Student: What chemical problem does this site on the target, a DUF6881 domain-containing protein from Pseudomonadota, pose for a binder?

Tutor: It mixes oily and acidic surfaces. Target V6, W8, I19, L60, I66 and F72 offer hydrophobic contact, while D11, E15, E34 and D69 need water or polar partners. The structures and binding effects we discuss all come from computation, not from measurement.

Student: Here is the target sequence: MNFIRVNWKHDLPSEPTTIYSEVDDSGWELRKVEVFANGAMGYASKLKSAGGTGLSKEPLPSLNEIAIDPQFDPVVISPDDFERIWKTAAS

And here is the starting nanobody: QVKLEESGGGLVQAGGSLRLSCAASGRGLSSLNFGWFRQTPGKERELVAAINWTGSSTHYADSVKGRFTISRDNAKSTVYLQMNSLKPEDTAVYYCAASYILRASEYWGPGTQVTVSS

Backbone model:
């Protein structure tokens, strides 16, 4: 089980600037929070979703693969860091 | 925002070849995964071929394996589907689709008709 945060450098108005993911050992996304430039948040899990956010339909790439494109800045985060943003988005 | 436009469709006799192009415009195009899908009337859209954002991984439907080749030219922001040994069963509207890595949402082109006559 891994928790990751990806900052995404862009000026696209309809795409998130930060993506948080809870990922299982096979690379499948279990929960996701997307944060947009205006502070809006979307979230998704198997049971519920909001804000137009959806779980990936395929395993996520590794952090090293994501980092190949300098627009993305992936890091591993703690479970507690993920739970804080999850509670903010999904409350 | 990503805009996709397919081209290269048309009428071709069985055994012939076509090359479809998908021109992408917008930002972050190097971070897109691409796929070609096709749809015949009365059936659901099916995946034909896919290529990941680096071009290091490709995938093909069994029905086209060995006959179709997906490729990408990042300098031209264009994805290709080379279709060889075409069969009447390949007749469909072919759609280009793209998604940013990490995103579930997809961008779609308007489609191009391919008709293979016997």
């Amino acid at each position: 089980m891994n928790f990751i945060r990806v900052n995404w450098k862009h000026d696209l108005p309809s795409e998130p600037t930060t993506i948080y993911s809870e990922v299982d050992d096979s690379g499948w996304e279990l929960r996701k929070v997307e944060v947009f430039a205006n502070g809006a948040m979307g979230y998704a899990s198997k049971l519920k979703s909001a804000g137009g956010t959806g779980l990936s339909k395929e395993p996520l790439p590794s952090l090293n693969e994501i980092a190949i494109d300098p627009q993305f800045d992936p890091v591993v985060i703690s479970p507690d860091d993920f739970e804080r943003i999850w509670k903010t988005a999904a409350s | 925002q990503v805009k996709l436009e397919e081209s290269g469709g048309g009428l071709v006799q069985a055994g012939g070849s076509l090359r479809l192009s998908c021109a992408a415009s917008g930002r972050g195009l190097s971070s897109l995964n691409f796929g070609w899908f096709r749809q015949t009337p009365g059936k659901e859209r099916e995946l034909v071929a896919a290529i990941n954002w680096t071009g290091s991984s490709t995938h093909y439907a069994d029905s086209v394996k060995g006959r179709f080749t997906i490729s990408r030219d990042n300098a031209k922001s264009t994805v290709y589907l080379q279709m060889n040994s075409l069969k009447p069963e390949d007749t469909a509207v072919y759609y280009c689709a793209a998604s940013y890595i990490l995103r579930a949402s997809e961008y779609w082109g308007p489609g191009t008709q391919v008709t293979v006559s016997s």

Numbering runs sequentially along each chain. We compare each mutant with the template, the best design so far. Take Y107H, in the binder's CDR3, where the tyrosine hydrogen-bonds to target E15. Is binding preserved?

Tutor: Yes, essentially preserved, according to the prediction. Histidine only grazes E15, which suggests that this hydrogen bond contributes little. The template stays as it is.

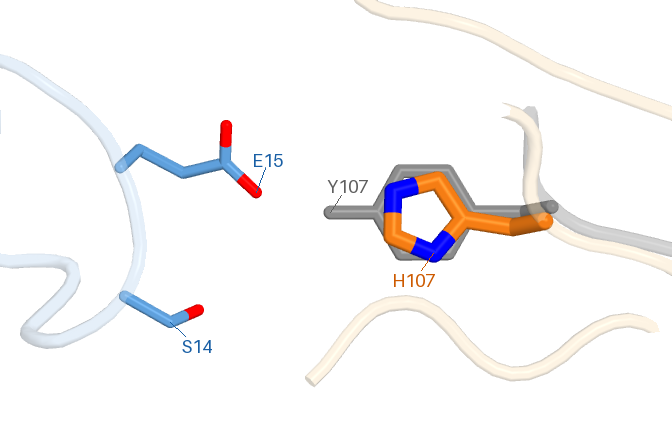
Y107H near target S14 and E15, with the old side chain in gray, the new one in orange and target residues in blue. These views use one predicted model apiece and draw its polar contacts as dashes; some don't hold up in repeat predictions, and the text doesn't count them.

Student: In S31K+T54V, S31 of CDR1 hydrogen-bonds to target D69 and rests against F72, while T54 of CDR2 brushes target I68. Is this mutant a weaker or stronger partner?

Tutor: Much weaker, the prediction suggests, with no reliable bound arrangement. Lysine might seem suited to an aspartate, but it may be too long here. With two replacements, we cannot single out either.

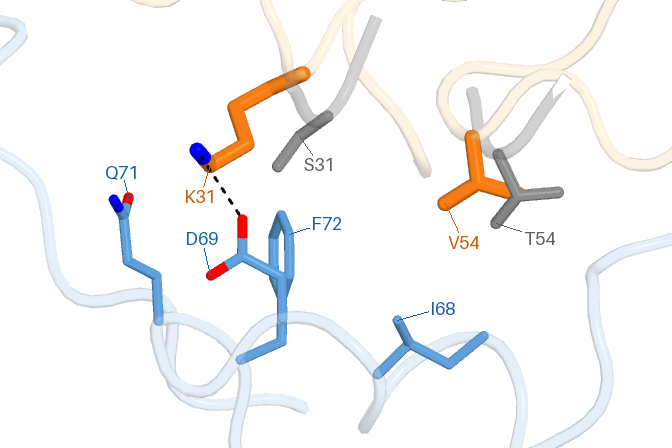
S31K+T54V with target I68, D69, Q71 and F72.

Student: I101Q changes a CDR3 isoleucine lying against target I66 and F72. Pick the right word for its binding: stronger or weaker?

Tutor: Stronger, by a large predicted margin. Glutamine keeps both contacts and adds a hydrogen bond to the I66 backbone. Its methylenes probably supply the packing while its amide satisfies a polar group beside the oily patch. Elsewhere, binder R27 gains a bond to the target D11 backbone, S31 leaves F72, and W53 shifts from target P61 and E65 to I68 and D69. This becomes the template.

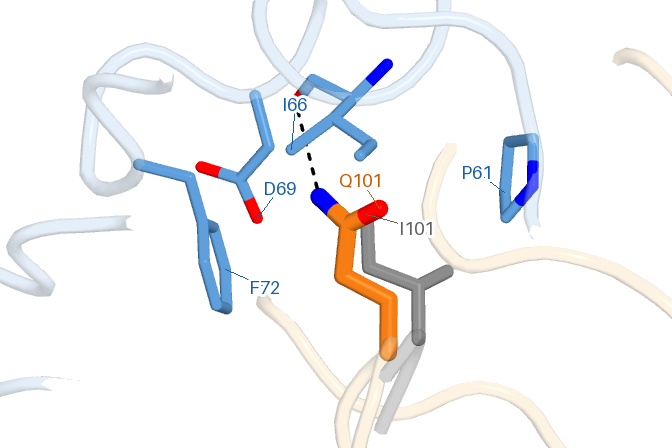
I101Q among target P61, I66, D69 and F72.

Student: Y100W+L102A alters CDR3 twice. Y100 contacts target W8, L12 and E15; L102 sits against target V6, I19 and I66, with a backbone hydrogen bond to K32. Does binding survive?

Tutor: No, it's predicted to fall sharply, and no dependable complex emerges. Tryptophan could crowd its neighbours, or alanine could leave a hydrophobic gap, but the pair doesn't tell us which.

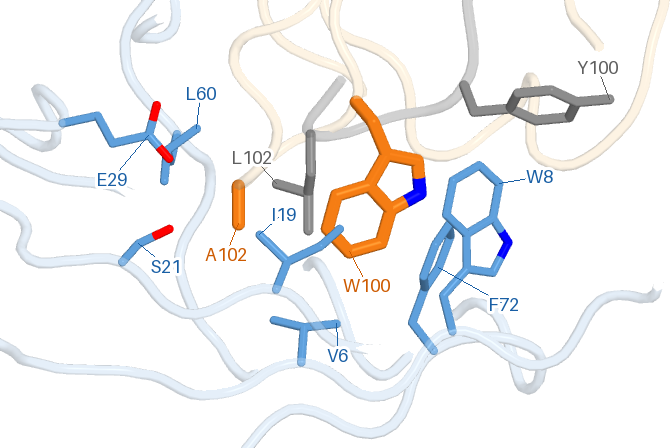
Y100W+L102A with target V6, W8, I19, L60 and F72.

Student: What about R103Y? This CDR3 arginine lies against target W8, P16 and E34 and forms salt bridges with E15 and E34. Weaker or stronger partner?

Tutor: Far weaker, it appears from the modelling, which cannot place the binder with confidence. Tyrosine has no positive charge, so it presumably leaves both glutamates uncompensated.

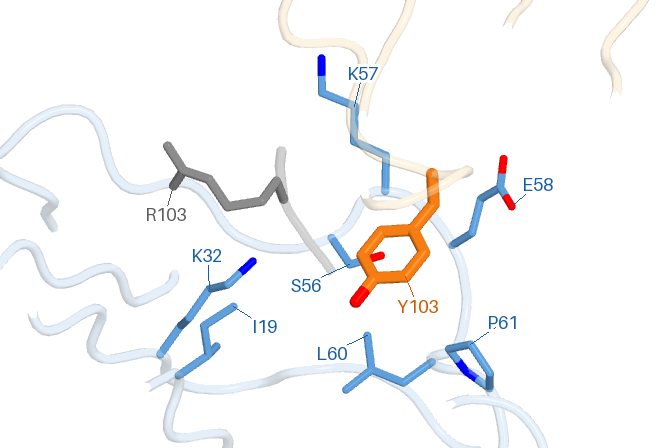
R103Y laid onto the template's pose, near target I19, K32, E58 and L60.

Student: R103K puts lysine in place of that same arginine between the target glutamates. Stronger or weaker?

Tutor: Weaker, by prediction. Lysine retains both salt bridges and the W8 and P16 contacts, but no longer packs against E34. Charge seems to be only part of the job: arginine's flat guanidinium offers more surface and more hydrogen-bond donors.

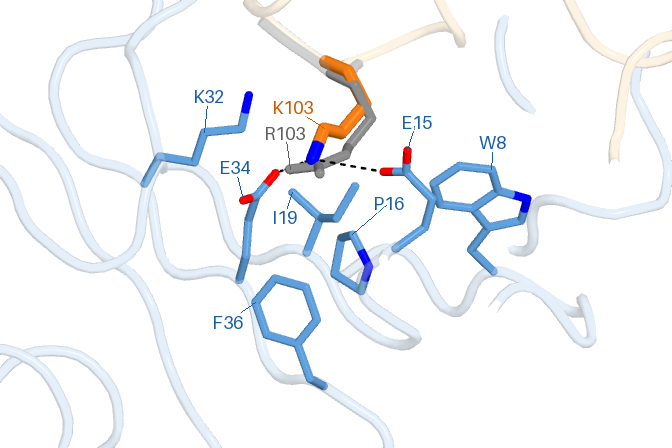
R103K with target W8, E15, P16 and E34.

Student: In the current template, binder S31 hydrogen-bonds to target Q71. Is binding preserved with S31T?

Tutor: No, the computed drop is large. Threonine barely reaches target D69 and Q71, and binder Q101 loses its bond to the I66 backbone, though R27 gains contact with target L12. The extra methyl may prevent the hydroxyl from settling where serine's does.

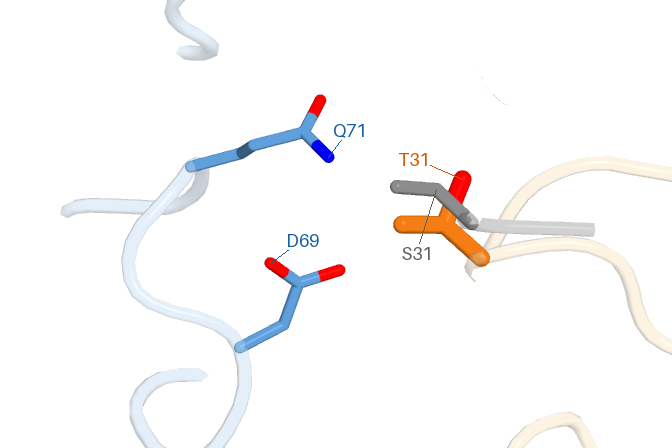
S31T beside target D69 and Q71.

Student: L102G removes the binder side chain that meets target V6, I19 and I66. Does that make a weaker or stronger partner?

Tutor: A much weaker one is predicted, without a trustworthy pose. Glycine could still make the backbone bond to target K32, but it would likely leave the hydrophobic pocket empty and loosen the loop.

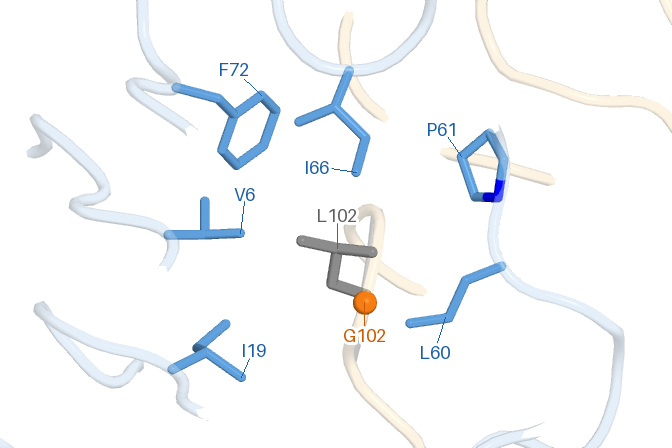
L102G amid target V6, I19, L60, I66 and F72.

Student: W53S replaces the CDR2 tryptophan resting on target I68 and D69. Which word fits, stronger or weaker?

Tutor: Stronger, in the prediction. Serine gives up that packing and hydrogen-bonds to D69. A small hydroxyl probably suits the carboxylate better than a bulky ring that screens it from water. The template now carries I101Q+W53S.

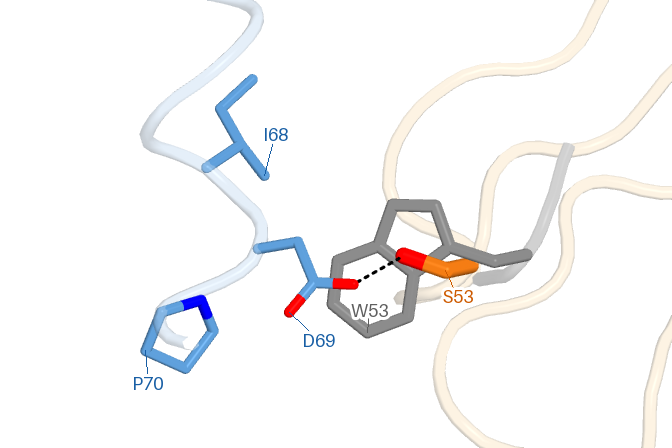
W53S next to target I68, D69 and P70.

Student: Binder S31 now hydrogen-bonds to both target D69 and Q71. Does S31N preserve binding?

Tutor: No, it's predicted to be reduced. Asparagine packs against Q71 and bonds to it through side chain and backbone, and binder S53 also bonds to Q71. But position 31 loses D69, binder L102 loses target I19, and Y107 loses target E15. The local gains may come at the cost of CDR3's seating.

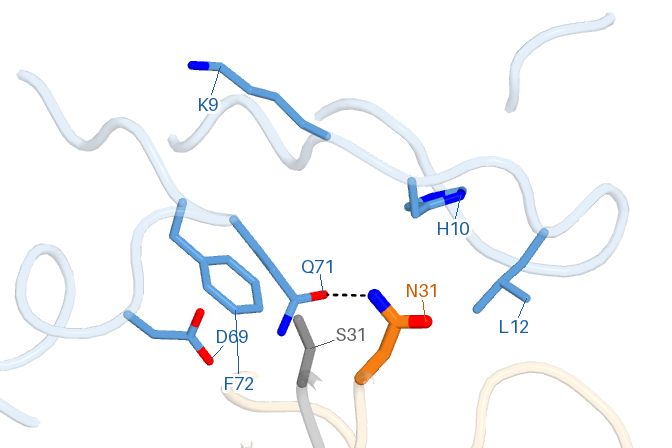
S31N with target L12, D69, Q71 and F72.

Student: With R103P, proline replaces the arginine that bridges target E15 and E34. Is that a weaker or stronger partner?

Tutor: Much weaker, it appears, as no credible complex is predicted. Proline cannot form salt bridges, and its ring may also distort the backbone next to binder L102.

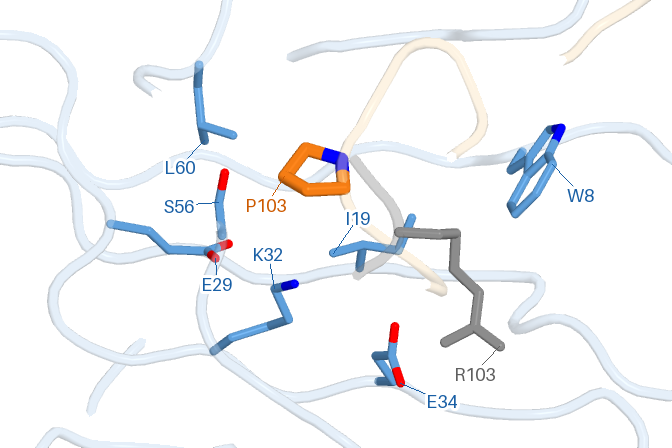
R103P with target W8, I19, K32 and E34.

Student: S31Y puts an aromatic ring where serine bonds to target D69 and Q71. Stronger or weaker?

Tutor: Weaker, the modelling says. Tyrosine lies against target H10, L12 and Q71, bonds to the side chain and backbone of D11, and makes a backbone bond to Q71. Binder S53 picks up Q71 too. Yet the D69 bond goes, as do the L102 contact with I19 and the Y107 bond to E15. As with asparagine, a richer local interface seems to disturb the fit elsewhere.

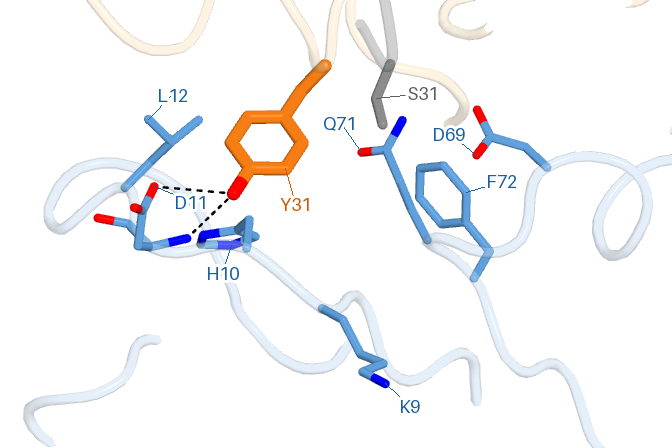
S31Y with target H10, D11, L12, D69 and Q71.

Student: L102I swaps in an isomer of the leucine that touches target V6, I19 and I66. Is binding preserved?

Tutor: No, a large loss is predicted, and the binder's placement becomes uncertain. Isoleucine is just as oily but branches closer to the backbone, so the pocket probably selects for shape as well.

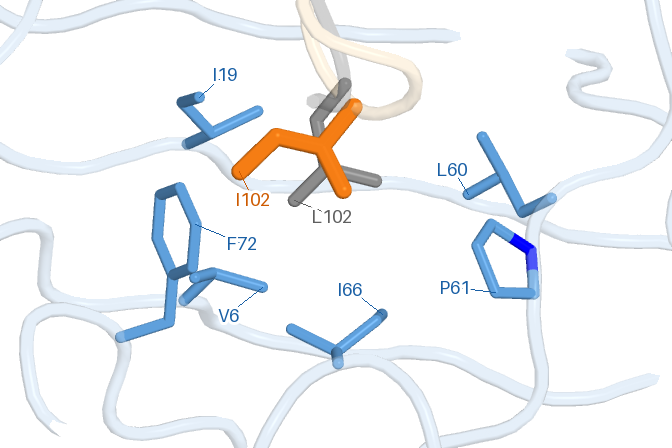
L102I among target V6, I19, L60, I66 and F72.

Student: R27I+S30Y changes CDR1, where R27 leans on target L12 and S30 grazes target Q71. Weaker or stronger partner?

Tutor: Weaker, judging by the prediction. Isoleucine keeps the L12 contact, and tyrosine finds no consistent partner. Losing a positive charge near target D11 might matter, but the contacts don't settle the cause or say which replacement is responsible.

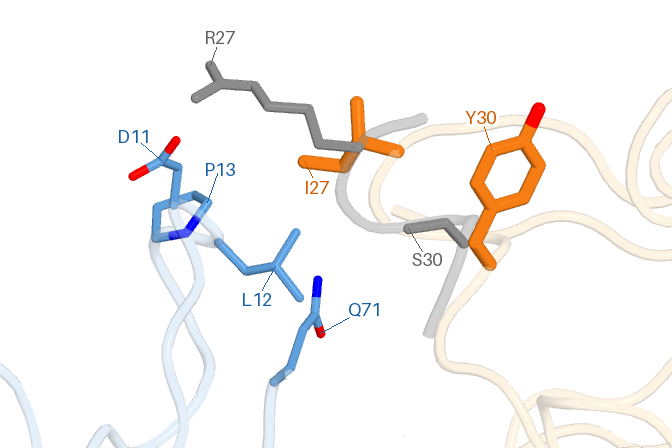
R27I+S30Y near target D11, L12, P13 and Q71.

Student: And S31D, again replacing the serine bonded to target D69 and Q71? Pick the word.

Tutor: Weaker, and greatly so in the prediction. Aspartate still bonds to Q71, but it sets a negative charge close to D69. A hydrogen bond has probably given way to repulsion.

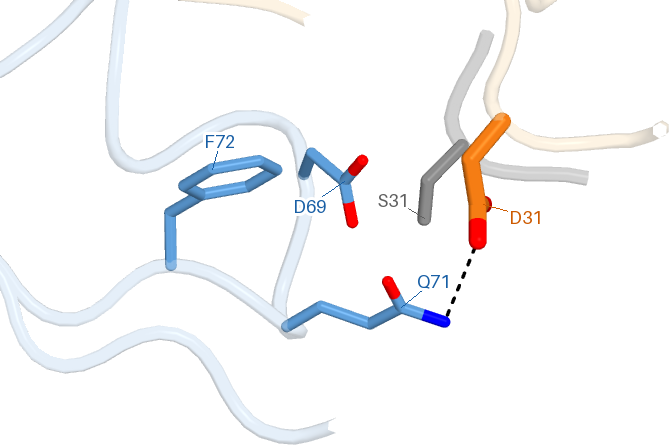
S31D beside target D69, Q71 and F72.

Student: Consider R103Y on the present template, which includes W53S. The arginine still pairs with target E15 and E34. Is binding preserved here?

Tutor: No, predicted binding again falls steeply, with no convincing pose. The change in CDR2 apparently cannot make up for the missing salt bridges.

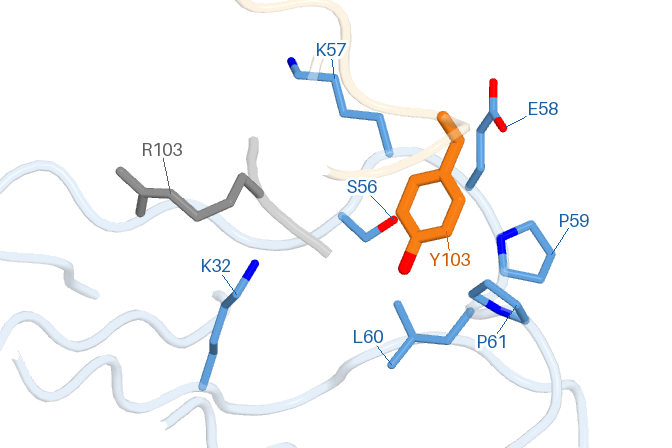
R103Y laid onto the template's pose, near target K32, K57, E58 and L60.

Student: S99K+Y107F changes two CDR3 positions. S99 has no lasting contact with the target, and Y107 hydrogen-bonds to target E15. Is it a weaker or stronger partner?

Tutor: Stronger, it appears from the prediction, although the contacts don't explain why. K99 has no steady partner either, and F107 only skims E15. Added positive charge may suit this acidic surface, or the loop may be better supported, but neither replacement can take the credit alone. Both join the template.

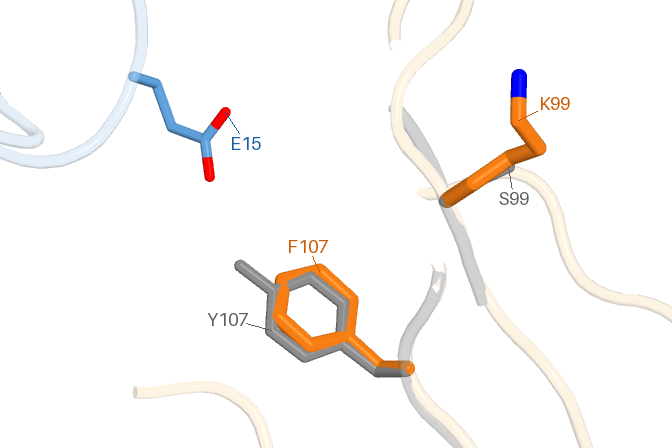
S99K+Y107F near target E15.

Student: In S56T+Y100F, S56 of CDR2 lightly touches target I68, and Y100 lies against target W8 and E15. Stronger or weaker?

Tutor: Weaker, as computed. T56 still just brushes I68, and F100 keeps both contacts and adds target L12, but binder S31 loses its bond to D69. That loss may contribute, though we cannot trace it to either replacement.

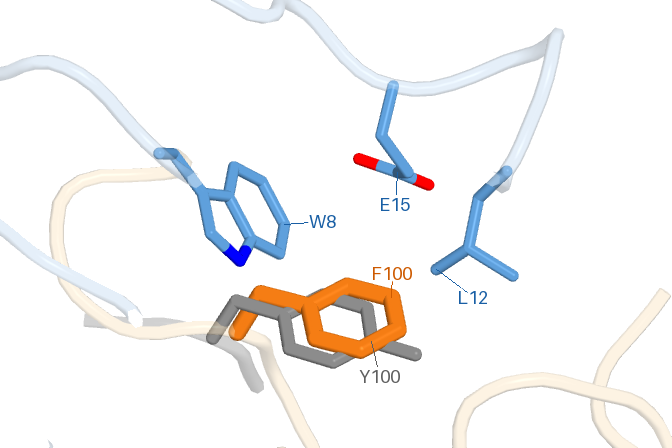
Y100F with target W8, L12 and E15.

Student: L102F enlarges the leucine that now contacts target V6, I19, L60 and I66. Is binding preserved?

Tutor: No, it's greatly reduced in the prediction. Phenylalanine keeps those contacts and the backbone bond to K32, and it also reaches target F72. However, binder R27 loses its salt bridge with D11 and its contact with L12, and S31 loses D69. The larger ring probably shifts the binder enough to pull CDR1 out of place.

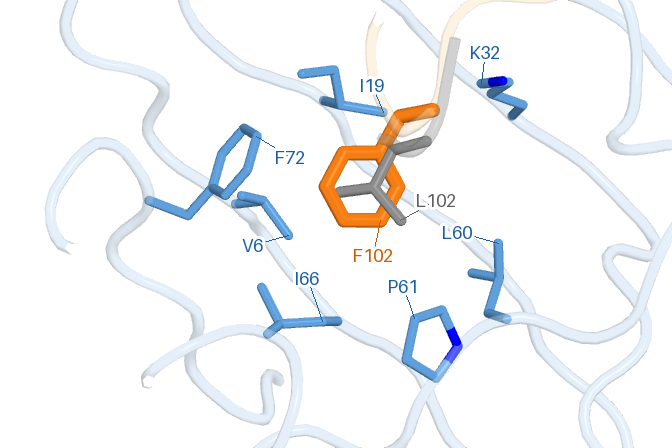
L102F among target V6, I19, K32, L60, I66 and F72.

Student: Which design comes out best overall?

Tutor: The one carrying W53S+S99K+I101Q+Y107F. It has a confidently modelled interface and is predicted to bind far better than the starting nanobody.

Its sequence is: QVKLEESGGGLVQAGGSLRLSCAASGRGLSSLNFGWFRQTPGKERELVAAINSTGSSTHYADSVKGRFTISRDNAKSTVYLQMNSLKPEDTAVYYCAAKYQLRASEFWGPGTQVTVSS

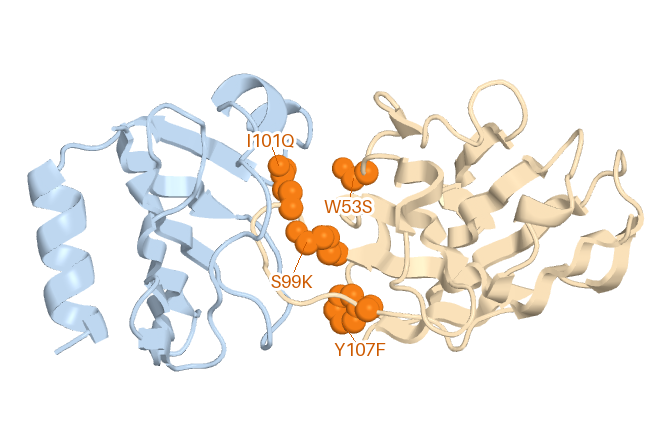
The whole final complex, with the target in pale blue, the binder in pale orange and side chains that differ from the start as orange spheres.

Student: So what does this target want from a binder?

Tutor: The predictions favor a closely fitted CDR3. Binder position 102 wants leucine against target V6, I19, L60 and I66; smaller, larger and differently branched residues all fare much worse. Position 103 wants arginine between target E15 and E34, with lysine a poorer substitute and the uncharged tyrosine and proline far poorer. At 101, glutamine combines packing with a bond to the target backbone.

Around target D69, the predictions favor small hydroxyls, namely serines at binder positions 31 and 53. Avoid bulk at either, and branching or negative charge at 31. Binder Y100 against target W8 and R27 by target D11 are reasonable to keep, though they change only in paired replacements, and K99 and F107 are likewise supported only together. Above all, be wary of extra contacts at one position that cost established ones elsewhere.